Substitutions in an antibody Fv against antibiotic biosynthesis monooxygenase

The target is antibiotic biosynthesis monooxygenase from the Terrabacteria group: MEKRLVTRYATRSVEAADENQRRVEAVFDELGAAKPDSVSYIVLRLADDSFVHVSFHDHGDDEVNPIASTAAFAHFQQEHADRREGPVDQQTADLVGAYITNID

The starting Fv, numbered sequentially along each chain, is: VH: QVQLVQSGAEVKKPGSSVKVSCKASGYTFTDYYIHWVRQAPGQGLEWIGVIDTLIDEKAYNQKFKGRATITADKSTSTAYMELSSLRSEDTAVYYCARSPGEFGDAELGFEVWGQGTLVTVSS VL: QIQLTQSPSSLSASVGDRVTITCSASSSIIFLYWYQQKPGKAPKAWIYKASKLHSGVPSRFSGSGSGTDYTLTISSLQPEDFATYYCQQYSKGRWTFGGGTKVEIK

Computed backbone of the complex, before any changes:
């Protein structure tokens, strides 16, 4: 059983949050086209314009992370420090439960 | 001061294994990827693989699949690369280098390198 | 897997010459980097994002290109520029180096 990862960071401004969101949306467009089955991924923008990424990594050794291998994720990574205020907090987590319906 | 300090030179026989260490200091170890790169005498740079030091995820150059094993120890801020079934062609200087992690500025590349570890494979 | 072809593999030039090194990718890449390596030393990050100089890199160095074709140019070669220069790419979770270009000063 591979890792669940929770990543949190604040953004520098509304403009930075809007750009960050645009870049994340492009990642989901690419994932939706490729439809990889070794990852689950949720990204939330909070009311204070911070972001939470929840990723489920269920791929073996020698497998490329489907998220990290997208061109859109490489674009998201560009100038990320300039959009971010403060550090990125990443933690591994245990799945306590999931119940997901009608997310579009 | 940000540093990567590698273990000393090794002389190995064909068919054996080598494990090279890379001790990081001066920064938060889990914020960056660690890469391994080798350079045979008179030859160019060859990427071996990478580890995400926070979550222990790895990717390898297909050429080294099954022979190279990259690991990290968070408690000592040290990365390792083990190469098995050594051949004379594996004689090279082995470097570690760090790059920005998943949420870092990936466009910056490999800004910090270890000093290199010479591994000599001979009968 | 993306291959990078550097040209020339070596060159010899005089102090003050303009030097151009090329790096050609087998398909489009996401990030293009350049490294300088002197004998017996680890590589140094030199140029990132194809055209941006790392801190401390002299302004006589420049990089350009997009898609598959990239260049590194030294506008007026100096004795300290004797080194081997490597291009490197990132795409799709993989990093690849070019074969290197050795620059020798006459």

All structures are modeled, and each binding outcome is a prediction drawn from them, not a measurement.

Trial 1 changes heavy-chain E to N at position 57 and K to R at position 58, in CDR-H2. Predicted affinity is greatly improved, and the variant becomes the incumbent. The shorter, neutral asparagine leaves target H57, keeps a hydrogen bond to target H59 and adds one to the backbone of target V64. The arginine only grazes that loop. Heavy-chain Y33 also meets target V64, and heavy-chain K65 forms a salt bridge with target D62, suggesting a better fit along the loop.

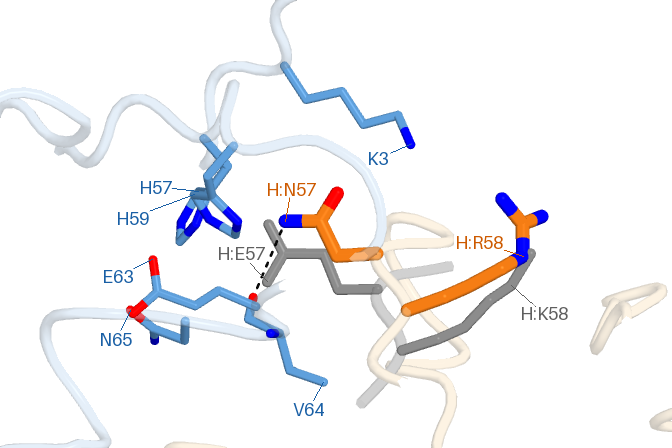
Heavy-chain E to N at position 57 and K to R at position 58 near target H57, H59 and V64, with old side chains gray, new ones orange and target residues blue. Here and below, any dashes link polar atoms that lie close in one sampled model; the text counts only contacts that most of the models share.

Trial 2 changes heavy-chain N to M at position 57 and D to S at position 105, and light-chain R to N at position 94. As modeled, this variant may well bind less tightly than the incumbent. Methionine touches target H57 but cannot supply the hydrogen bonds to H59 and V64. The light-chain substitution removes a salt bridge and hydrogen bond to target D62, while the serine stays peripheral. Either polar loss could be responsible.

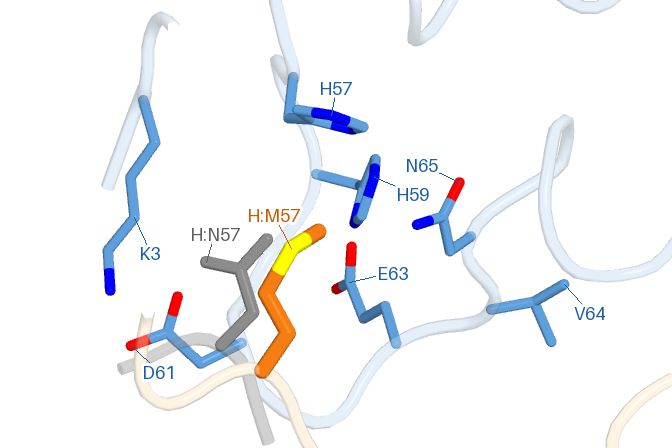
Heavy-chain N to M at position 57, with target H57, H59 and V64.

Trial 3 changes heavy-chain Y to L at position 33, and light-chain I to T at position 30 and K to L at position 49. The variant is a worse predicted binder than the incumbent. The threonine trades target A71 for A74, and light-chain L49 reaches target Q78. However, the Fv shifts, and heavy-chain positions 33 and 57 both lose target V64, which may outweigh the gains.

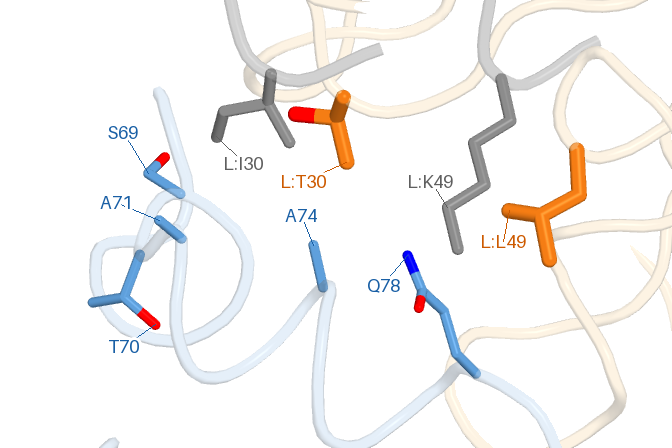
Light-chain I to T at position 30 and K to L at position 49, with target A71, A74 and Q78.

Trial 4 changes heavy-chain A to P at position 106, in CDR-H3. This seems to help predicted binding and is carried forward. Proline rests against target Q77, which alanine only brushes, and light-chain F31 gains contact with target Q78. The ring probably fills space beside this helix and may stiffen CDR-H3.

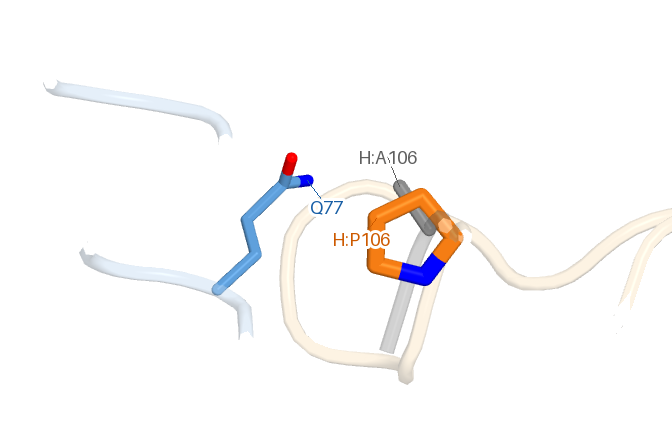
Heavy-chain A to P at position 106, with target Q77.

Trial 5 changes heavy-chain E to F at position 102 and light-chain K to G at position 92. Predicted affinity is compromised relative to the incumbent. Phenylalanine lies against target L5, N65, A68 and F73 but forfeits glutamate's hydrogen bonds to N65 and Q90. The light-chain position stays marginal, so the lost bonds are a plausible cause.

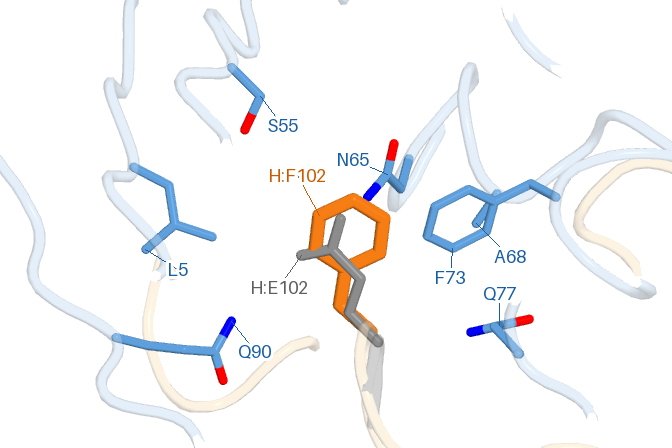
Heavy-chain E to F at position 102, with target L5, N65, A68, F73 and Q90.

Trial 6 pairs heavy-chain E to F at position 102 with heavy-chain S to G at position 99. In the prediction, this variant may well bind far less tightly than the incumbent. The same hydrogen bonds disappear. Neither serine nor glycine holds a target contact, so contacts do not explain the larger drop.

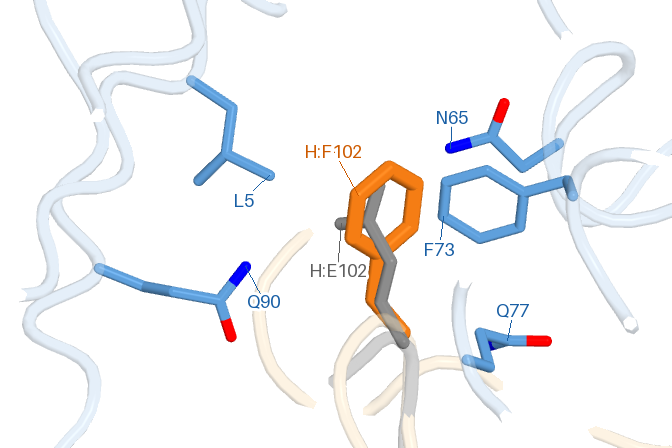
Heavy-chain E to F at position 102, with target N65, F73 and Q90.

Trial 7 changes heavy-chain E to D at position 107 and light-chain K to G at position 92. The variant is a far worse predicted binder than the incumbent. Glutamate hydrogen-bonds to target Q78 despite the like charge of nearby E79, whereas aspartate appears too short to reach. The glycine remains peripheral, and heavy-chain E102 and F103 lose target Q90, suggesting a wider disturbance of CDR-H3.

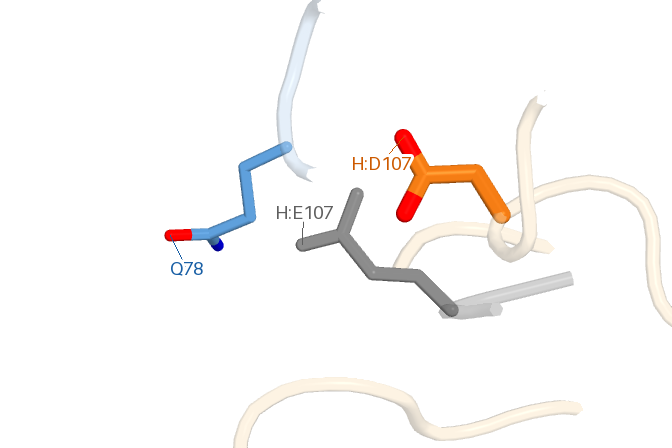
Heavy-chain E to D at position 107, with target Q78.

Trial 8 changes heavy-chain I to L at position 55 and N to S at position 57, and light-chain F to Y at position 31. The combination seems to help predicted binding and becomes the incumbent. Leucine retains target K3, L5 and H57 and adds N65, while serine preserves the bond to the target V64 backbone. Tyrosine gains a hydrogen bond to target Q78 as heavy-chain E107 loses its own. No single substitution can be credited.

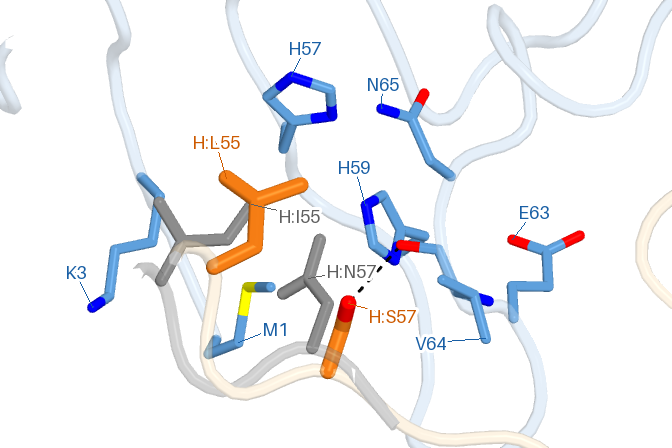
Heavy-chain I to L at position 55 and N to S at position 57, with target K3, H57, V64 and N65.

Trial 9 changes heavy-chain G to D at position 104, in CDR-H3. Predicted affinity is severely compromised relative to the incumbent. Glycine only skirts target Q77, and aspartate gains a salt bridge with target R84. Yet heavy-chain L55 and F103 lose target N65 and Q90, respectively. The loop may need glycine's backbone freedom, or the charge may be costly to desolvate.

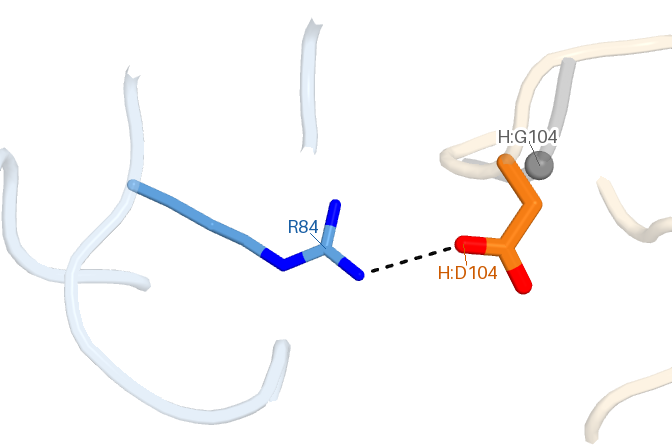
Heavy-chain G to D at position 104, with target R84.

Trial 10 changes light-chain R to S at position 94, in CDR-L3. Taken alone, this substitution is expected to bind the target less tightly than the incumbent. Short, neutral serine loses the salt bridge and hydrogen bond to target D62, and new heavy-chain contacts along that loop apparently fail to compensate. This agrees with trial 2 and isolates the value of arginine.

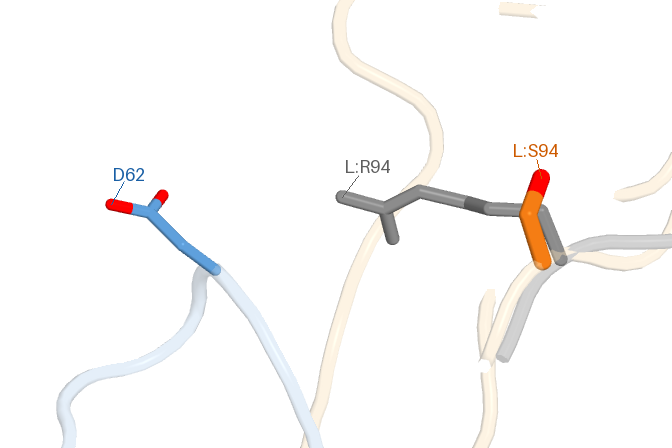
Light-chain R to S at position 94, with target D62.

Trial 11 changes heavy-chain L to I at position 55 and E to M at position 102, and light-chain K to P at position 92. The variant is a worse predicted binder than the incumbent. Isoleucine loses target L5 and N65, methionine exchanges the hydrogen bond to target Q90 for contact with I67, and proline settles against target S69 and T70. Added nonpolar contact again seems not to cover the losses.

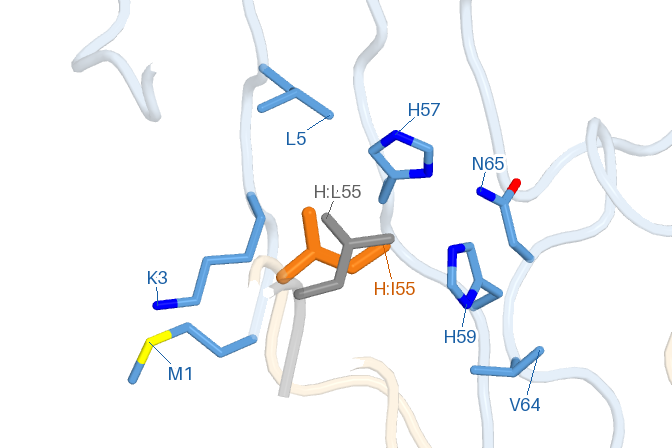
Heavy-chain L to I at position 55, with target K3, L5, H57 and N65.

Trial 12 changes heavy-chain Y to R at position 33, L to D at position 55 and E to D at position 102. Together they seem to hurt predicted binding badly. The variant cannot be placed reliably on the target, so its contacts are unknown. Charges may be poorly tolerated where the incumbent meets nonpolar target V64 and L5.

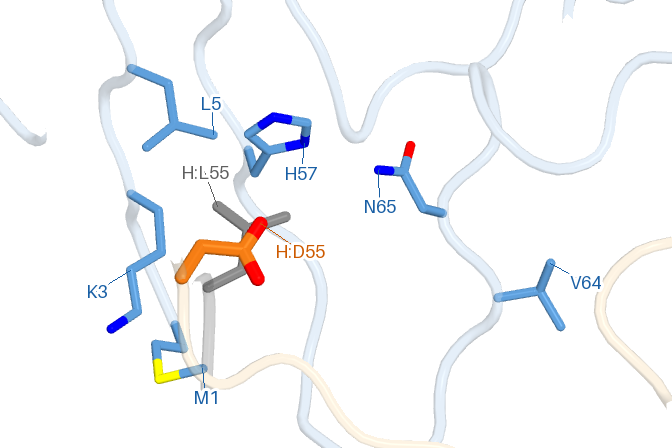
Heavy-chain L to D at position 55, with target K3, L5 and H57.

Trial 13 changes heavy-chain L to E at position 54 and F to Y at position 103, and light-chain Y to L at position 31. Predicted affinity falls far below the incumbent's. The phenylalanine occupies a pocket lined by target T7, Y9, H53, F76, H80, V88 and Q90. Tyrosine hydrogen-bonds to target H53 but loses Y9, H80 and Q90. Glutamate puts a charge beside target L5, and the light-chain leucine cannot hydrogen-bond to target Q78. Any of these could contribute.

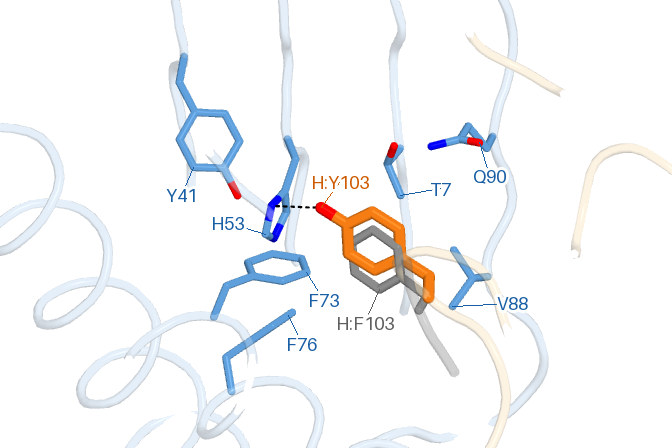
Heavy-chain F to Y at position 103, with target T7, H53, F76 and V88.

Trial 14 changes heavy-chain S to F at position 57 and G to R at position 101, and light-chain K to R at position 49. As modeled, this variant may well bind less tightly than the incumbent. Phenylalanine abandons target V64 for K3, H57 and H59, and heavy-chain L54 loses target L5 and Q90, perhaps because bulk displaces CDR-H2. Heavy-chain position 101 stays marginal, while light-chain R49 gains a salt bridge with target E79.

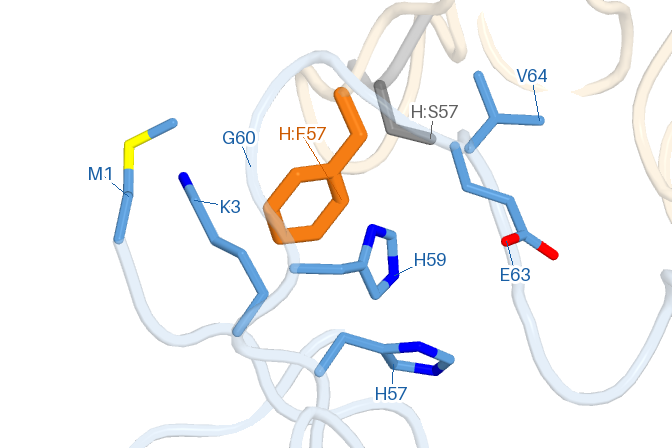
Heavy-chain S to F at position 57, with target K3, H57, H59 and V64.

Trial 15 changes heavy-chain D to Y at position 52 and light-chain G to A at position 93. The variant is a far worse predicted binder than the incumbent. The larger residues turn glancing contacts with target V64 and S69, respectively, into close ones. However, heavy-chain L55 loses target N65 and heavy-chain E102 loses its bond to target Q90, which suggests crowding.

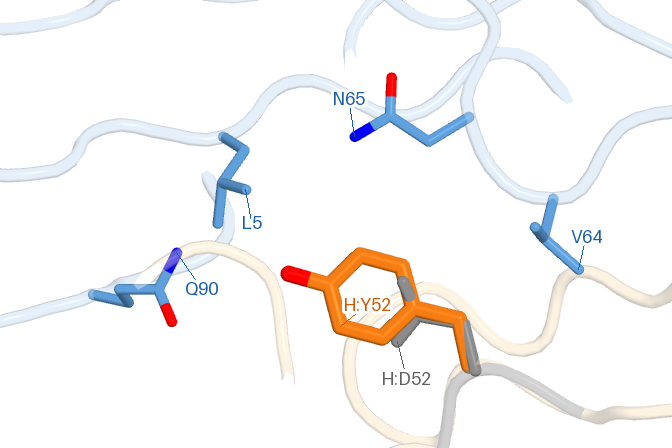
Heavy-chain D to Y at position 52, with target V64, N65 and Q90.

Trial 16 changes heavy-chain D to Q at position 105. This seems not to matter for predicted binding, and the incumbent stays. Neither side chain contacts the target steadily, which probably explains the tolerance.

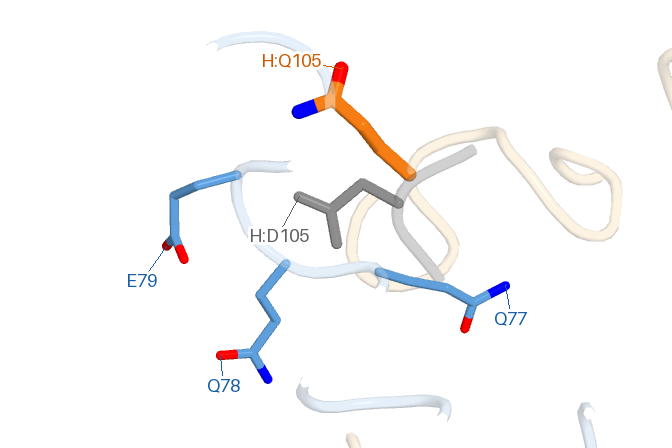
Heavy-chain D to Q at position 105, with target Q77, Q78 and E79.

The best design accumulates trials 1, 4 and 8 and is predicted to bind far better than the starting Fv, with a confidently modeled interface: VH: QVQLVQSGAEVKKPGSSVKVSCKASGYTFTDYYIHWVRQAPGQGLEWIGVIDTLLDSRAYNQKFKGRATITADKSTSTAYMELSSLRSEDTAVYYCARSPGEFGDPELGFEVWGQGTLVTVSS VL: QIQLTQSPSSLSASVGDRVTITCSASSSIIYLYWYQQKPGKAPKAWIYKASKLHSGVPSRFSGSGSGTDYTLTISSLQPEDFATYYCQQYSKGRWTFGGGTKVEIK

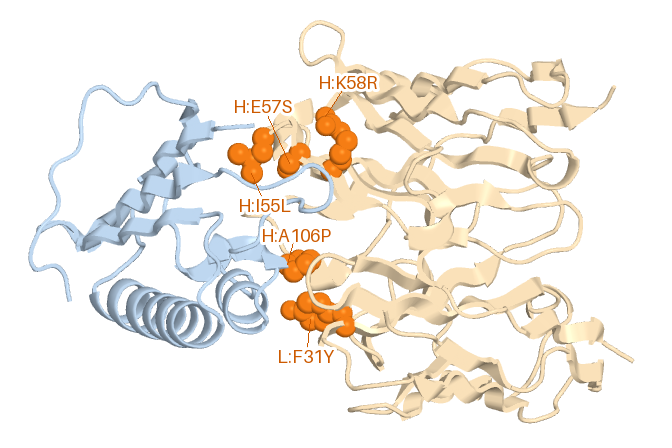
The final complex, with the target pale blue, the Fv pale orange and side chains that differ from the start as orange spheres.

The predictions favor a heavy-chain CDR-H3 with aromatic F103 in the pocket around target Y9 and F76, E102 hydrogen-bonding to target Q90, glycine at position 104 and P106 against target Q77. In CDR-H2 they favor leucines at positions 54 and 55 over target L5, and a small polar residue at position 57 for the target V64 backbone. Heavy-chain Y33 covers target V64, and light-chain Y31 offers a hydrogen bond to target Q78. Acidic target D61 and D62 suit basic partners, namely heavy-chain R58 and K65 and light-chain R94. Among these preferences, only heavy-chain G104 and P106 and light-chain R94 are tested singly.

The predictions disfavor heavy-chain variants with bulk at position 52 or 57, a nonpolar residue at 102, a shortened side chain at 107 or acids at 54 and 55, although each is seen only in combination. They also argue against adding a salt bridge or nonpolar contact at the expense of the existing fit.